The target was pyruvate synthase from an unclassified Caldivirga, possibly just one domain of it: MEKLNRVDVTFYGRGGQGAVTAAQVLAEAAIHSGLFASAFPEYGAERRGAPVRAYVRIANQYLGIREPIEKPDISVVFDTRLVEIFNIINITNPNGVIVINSGEDYARQLMSRFKGKVVYVDAYGISMKYLGRAIVNTPMLGALLRVINMVNIEVVKDLIKSTFRGRVGQLNADAIDEAYKAARVIP

The starting binder was a 123-residue nanobody, numbered sequentially along its chain: QVQLQESGGGLVQAGDSLRLSCAASGRTSRIQLMGWFRQAPGKEREFVAASSSKTYYADSVKGRFTISRNNAKNTVYLQMNSLKPEDTAVYYCVAARFVFEDLITKEEGYSYWGQGTQVTVSS

Predicted complex (target, then binder):
Amino acid sequence: MEKLNRVDVTFYGRGGQGAVTAAQVLAEAAIHSGLFASAFPEYGAERRGAPVRAYVRIANQYLGIREPIEKPDISVVFDTRLVEIFNIINITNPNGVIVINSGEDYARQLMSRFKGKVVYVDAYGISMKYLGRAIVNTPMLGALLRVINMVNIEVVKDLIKSTFRGRVGQLNADAIDEAYKAARVIP
Amino acid sequence: QVQLQESGGGLVQAGDSLRLSCAASGRTSRIQLMGWFRQAPGKEREFVAASSSKTYYADSVKGRFTISRNNAKNTVYLQMNSLKPEDTAVYYCVAARFVFEDLITKEEGYSYWGQGTQVTVSS
Repeated sequence: MEKLNRVDVTFYGRGGQGAVTAAQVLAEAAIHSGLFASAFPEYGAERRGAPVRAYVRIANQYLGIREPIEKPDISVVFDTRLVEIFNIINITNPNGVIVINSGEDYARQLMSRFKGKVVYVDAYGISMKYLGRAIVNTPMLGALLRVINMVNIEVVKDLIKSTFRGRVGQLNADAIDEAYKAARVIP
Repeated sequence: QVQLQESGGGLVQAGDSLRLSCAASGRTSRIQLMGWFRQAPGKEREFVAASSSKTYYADSVKGRFTISRNNAKNTVYLQMNSLKPEDTAVYYCVAARFVFEDLITKEEGYSYWGQGTQVTVSS
């Protein structure tokens, strides 16, 4: 009898920052790897600039759940201001992970308040370096892949490349690799 | 592999309306974005409209063109009203698996392209 393995992931961004797209890519990468996954946004969060959540469930069995995630195992945070807005420290599983677009100083402050692990990366810097864009969803996927063993980074890179025409696909794949390598896990 | 088939092009007079259709076939279950680009003779290809959870329009067509979508049929439509001679172009259906909002108006954001359908608007 196969044991249930699952992970609940919530992405936090502002409208237009690509949190929903990142969630969709992650779910599709899991499906491509023979897992069951779903991704959906919090309804009513479509306005540009407004705080938004996107939910992903990944499992080795079909779960049939389409509800908001109340206590994610992993919270992926595109902007440090969202930590207070969504009360992320308190809603994230205390044995879980916060993956955050931040520098070291903020991540260590967060670590002092959160019992689980913190993964941080300068996703803005990586996105500007590789893509010339302020949108951080691609490097944040790279950082997340440091802590999701169920999903293969090569599958994520292939899916990202498949949406673009020309060199943009490879530049996004390179940003994923750089963020994966640059991300730091604390403690 | 996704194939895009346009239909509905033709010759019309200024002020007329025309409706373009584009059907996607193949591995279509995860197409998030469909839309239209156009290329007038001697000009660069330009963005016209796109549809995902939101709709997007080039300024030159706002208020005259309406994009709509039937997800069950994997089909996108472009209703073109109050047509002008400057709307004369080959219209290309485009699609992408994921939406990258800063690339909506850029060719690079779309991996799938149709063969194009001619729209000619005479004065």

The site combined the target's helical residues around Thr21, Glu28 and Thr163 with loops bearing Arg133, Phe164 and Arg165. The nanobody met it mostly through CDR3. All structures and binding effects here were computed, and none was tested experimentally.

The first design, D102Y/Y110H, was expected to be a weaker binder than the start. In CDR3, Tyr102 kept Asp102's packing against the target's Arg133 and Ile135 but could not keep its salt bridge to Arg133. Position 110 remained peripheral, while binder residues 97 and 98 lost their backbone hydrogen bonds to the target's Thr163. Neither edit could be blamed alone.

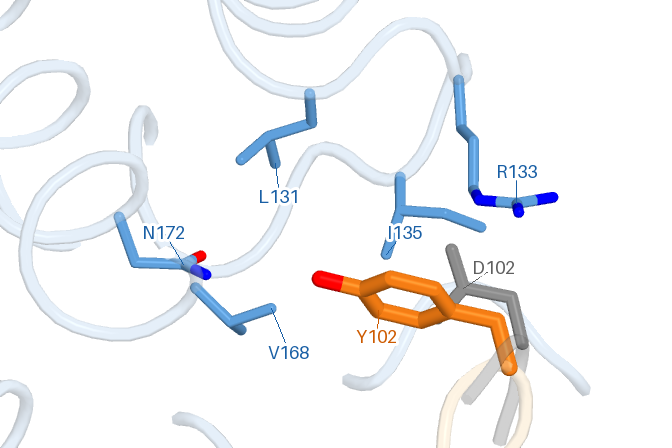
D102Y near the target's Arg133 and Ile135, with the old side chain gray, the new one orange and target residues blue. Throughout, dashed lines are the polar contacts of just the one model drawn; only those that persist from model to model count as bonds in the text.

L103Q came out behind in the prediction. The binder's Leu103 had rested against the target's Arg133 and Phe164. The variant could not be placed reliably, but a polar amide probably suited that aromatic neighbor less well than leucine.

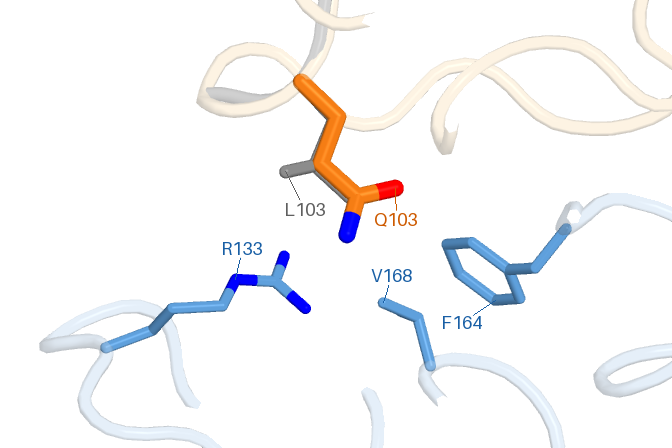
L103Q laid onto the earlier pose, beside the target's Arg133, Phe164 and Val168.

F100L/E107P was predicted to be severely damaging. The binder's Phe100 had packed against the target's Thr21, Thr163 and Phe164, and its Glu107 had paired with Arg165. With no dependable model, the lost ring, the lost charge and proline's backbone constraint were all possible causes.

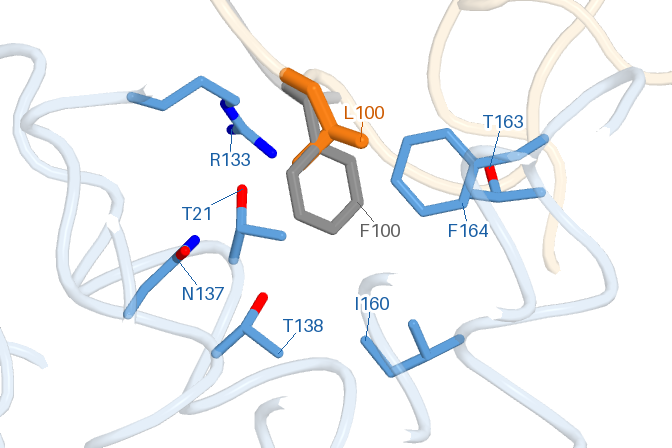
F100L laid onto the earlier pose, near the target's Thr21, Thr163 and Phe164.

F98H was predicted to destabilize the complex greatly. The binder's Phe98 had lain across the target's Thr21, Gln24, Val25, Glu28, Leu159 and Thr163. Histidine's placement was uncertain, but its smaller, more polar ring presumably covered this helical surface poorly.

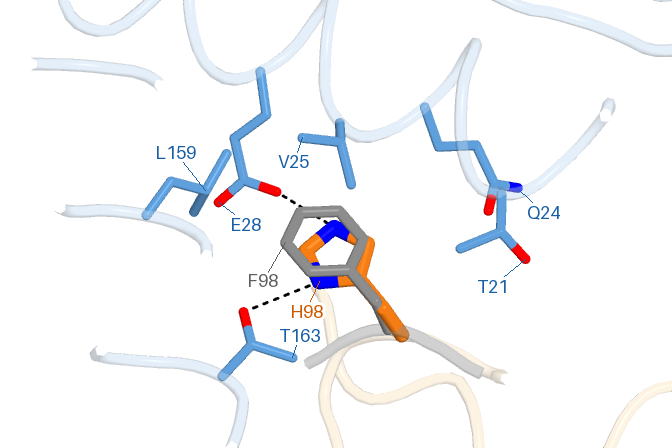
F98H among the target's Thr21, Gln24, Val25, Glu28, Leu159 and Thr163.

With D102N, the nanobody was expected to be a much weaker binder. Asparagine has nearly aspartate's shape without its charge, so although no reliable pose emerged, the likely cost was the salt bridge to the target's Arg133.

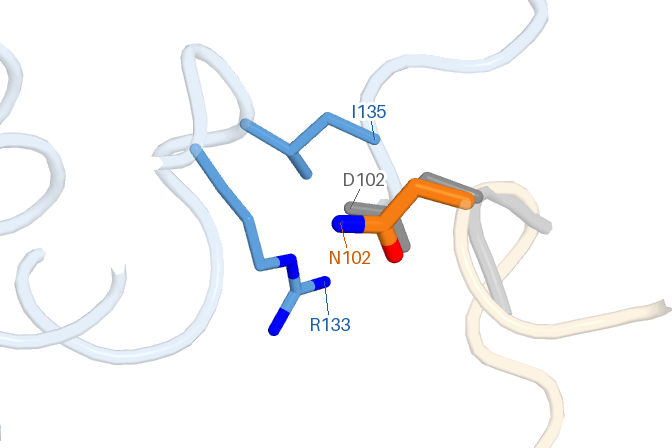
D102N laid onto the earlier pose, next to the target's Arg133 and Ile135.

Y110S fell far behind in the prediction and gave no trustworthy pose. The binder's Tyr110 had only grazed the target's Thr163 and Arg165, so contacts did not explain this. Its ring may have supported the shape of CDR3.

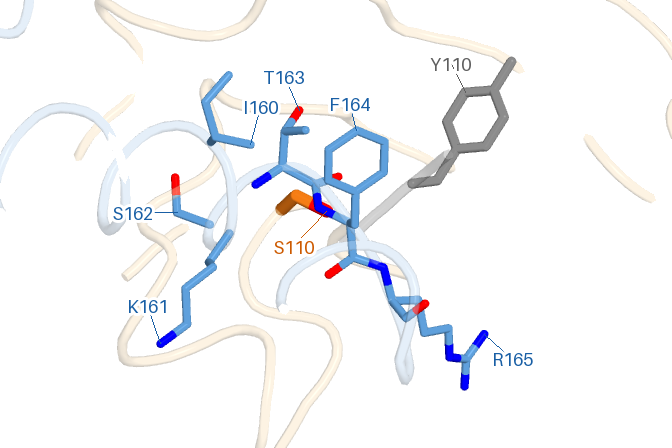
Y110S laid onto the earlier pose, alongside target residues Ile160 to Arg165.

For F98L, the prediction was a large destabilization of the complex. Its pose was unresolved, but leucine is hydrophobic too, so that property alone seemed insufficient. The surface around the target's Val25 and Leu159 apparently called for a broad, flat ring.

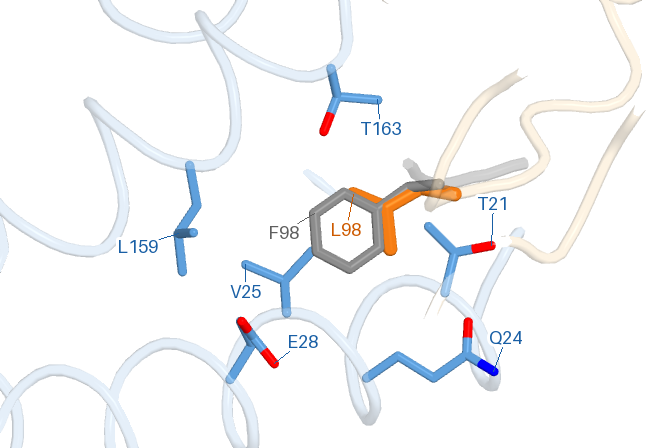
F98L with the target's Thr21, Gln24, Val25, Glu28, Leu159 and Thr163.

F98Y was predicted to be advantageous. Tyr98 preserved phenylalanine's packing and its backbone hydrogen bond to the target's Thr163, and added a hydrogen bond to Glu28. Keeping the six-membered ring while offering a hydroxyl to the nearby carboxylate plausibly explained the gain. This design replaced the start as the current lead.

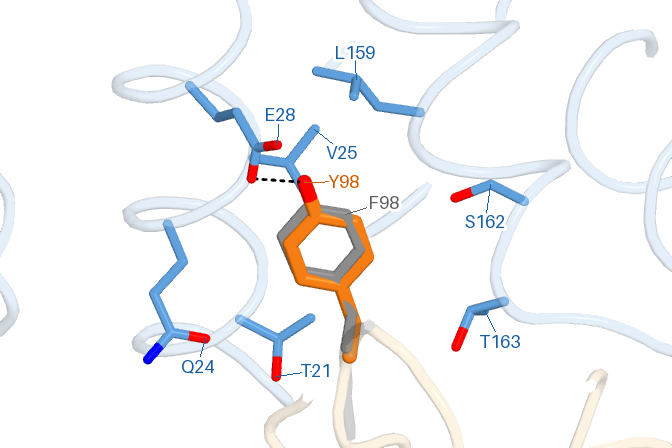
F98Y near the target's Val25, Glu28, Leu159 and Thr163.

D102N, now alongside Tyr98, came out far behind the current lead in the prediction. The binder's Asp102 had still paired with the target's Arg133 and touched Ile135. The neutral variant again lacked a convincing pose, strengthening the case for a negative charge here.

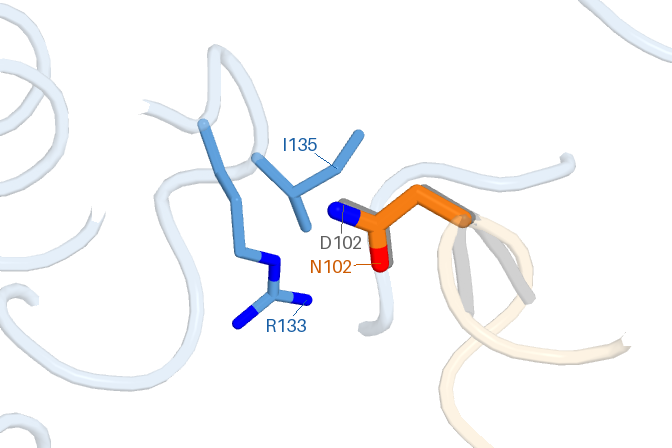
D102N laid onto the earlier pose, with the target's Arg133 and Ile135.

L103N was predicted to be highly damaging. Where leucine had packed against the target's Arg133 and Phe164, asparagine hardly reached them, and the binder's Glu107 lost its salt bridge to Arg165. As with glutamine, too little nonpolar surface was the likely problem, compounded by a shorter side chain.

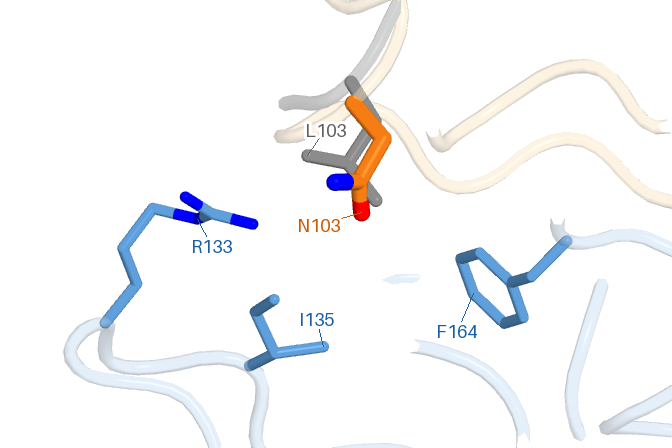
L103N beside the target's Arg133, Ile135 and Phe164.

R30I/R97I was expected to yield a far weaker binder. Arg30 in CDR1 and Arg97 in CDR3 had both formed salt bridges with the target's Glu28, and Arg97 also made a backbone hydrogen bond to Thr163. The new arrangement was uncertain, but neither isoleucine could balance Glu28's charge.

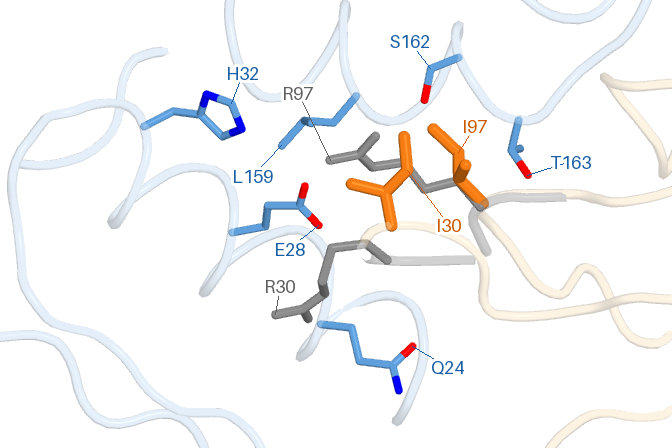
R97I and R30I laid onto the earlier pose, near the target's Glu28, His32 and Thr163.

R30I/S111A was predicted to stabilize the complex, and became the current lead. Ile30 gave up the salt bridge to the target's Glu28 and made no consistent contact. In CDR3, Ala111 lost serine's hydrogen bond to the target's Ser162 backbone, but kept the main-chain bond with Thr163 and the packing against Thr163 and Phe164. These contacts did not explain the gain, and neither edit was tested alone. Still, Arg30 appeared dispensable, which suggested that the previous design had suffered from losing Arg97, or both arginines together.

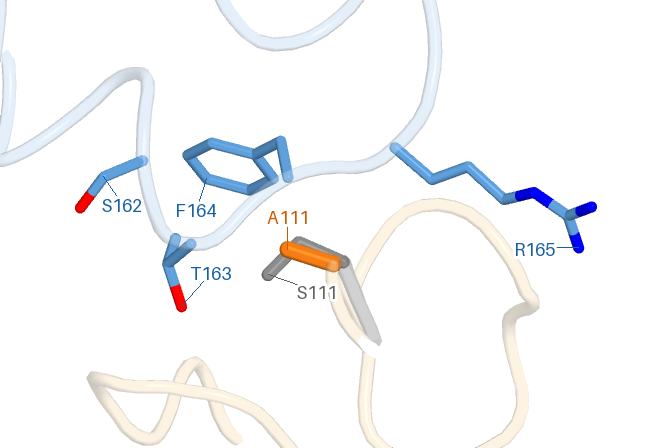
S111A against the target's Ser162, Thr163, Phe164 and Arg165.

K106I was predicted to be tolerated, with essentially no change, and was not carried forward. In CDR3, Lys106 had no stable target contact, and Ile106 merely brushed the target's Arg133. The binder's Asp102 gained packing on Arg133 while its Glu107 lost the salt bridge to Arg165, changes that perhaps offset each other.

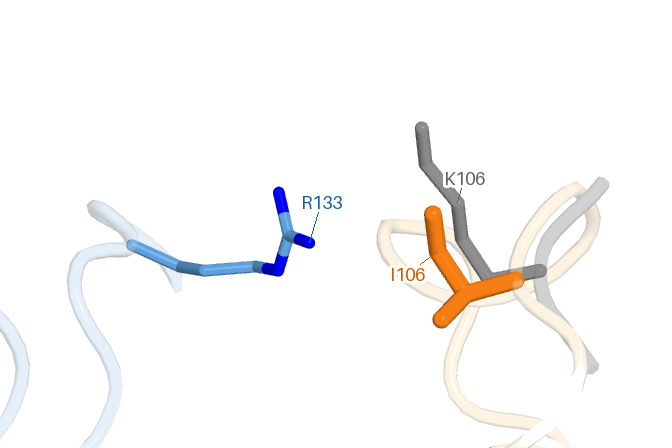
K106I near the target's Arg133.

L103Y was expected to be a stronger binder and took over as the current lead. Tyr103 retained leucine's packing against the target's Arg133 and Phe164 and extended it to Val168. Elsewhere in the binder, Asp102 gained packing on Arg133, and Tyr98 lost packing on Glu28 but kept the hydrogen bond. The large ring seemed to supply the nonpolar surface that both amides had lacked.

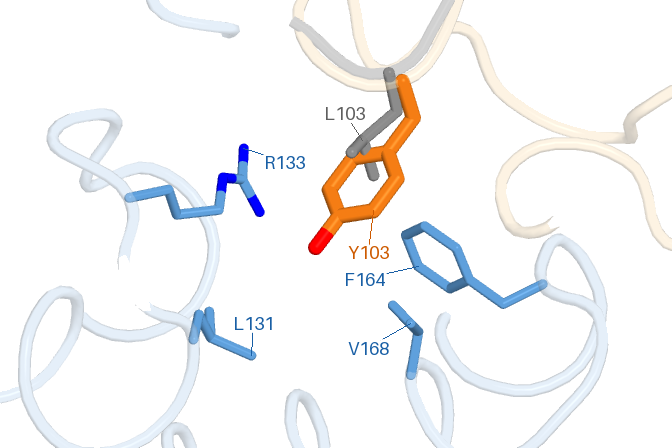
L103Y among the target's Leu131, Arg133, Phe164 and Val168.

Y98I/F100L came out far behind in the prediction. Ile98 lost the hydrogen bond to the target's Glu28, though it packed there, and no longer covered Thr21, Gln24 or Leu159. Leu100 picked up Gln24 but lost Thr138 and Ile160, which Phe100 had reached in the current lead. The binder's Arg97 left Glu28 and Thr163 for the target's His32 and Asp158, while its own Gln32 hydrogen-bonded to Glu28. Removing both rings apparently rearranged the interface, though their separate costs were unknown.

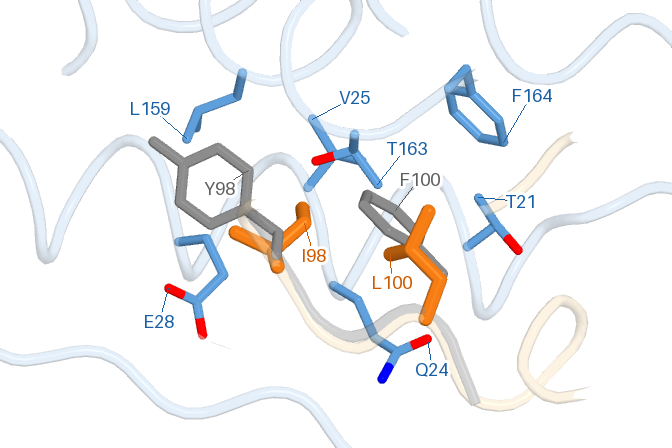
Y98I and F100L near the target's Thr21, Val25, Glu28, Thr163 and Phe164, with the old binder laid onto the new pose.

The best design overall carried R30I/F98Y/L103Y/S111A. It had a confidently modeled interface and was expected to be a much stronger binder than the start: QVQLQESGGGLVQAGDSLRLSCAASGRTSIIQLMGWFRQAPGKEREFVAASSSKTYYADSVKGRFTISRNNAKNTVYLQMNSLKPEDTAVYYCVAARYVFEDYITKEEGYAYWGQGTQVTVSS

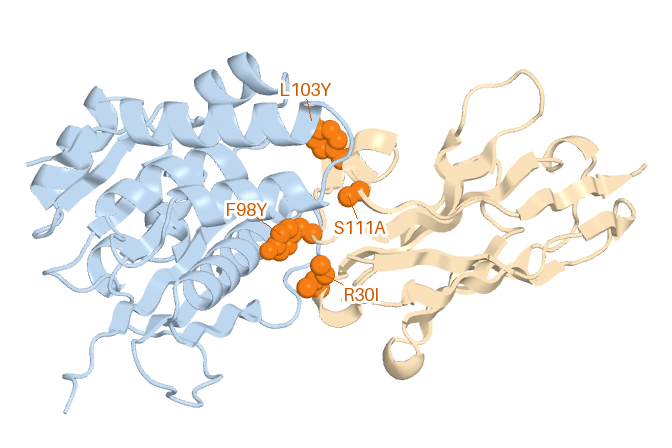
The whole final complex, with the target pale blue, the binder pale orange and side chains that differ from the start as orange spheres.

For this target, the predictions favored an aromatic CDR3 with well-placed charges. Binder position 98 needed a six-membered ring, preferably tyrosine, to cover the helices and hydrogen-bond to the target's Glu28. Position 103 did best with tyrosine against Arg133, Phe164 and Val168, and position 102 with aspartate opposite Arg133. Keeping the binder's Phe100 against Phe164 and its Arg97 opposite Glu28 was also favored, although both were changed only in pairs. Backbone hydrogen bonds from binder residues 97, 98 and 111 to Thr163, 99 to Thr21 and 108 to Arg165 completed the modeled interface.

Binder positions 30, 106 and 111 left room for change. The predictions argued against histidine or aliphatic side chains at 98, neutralizing 102, amides at 103, and shrinking Tyr110 to serine, however little it touched the target.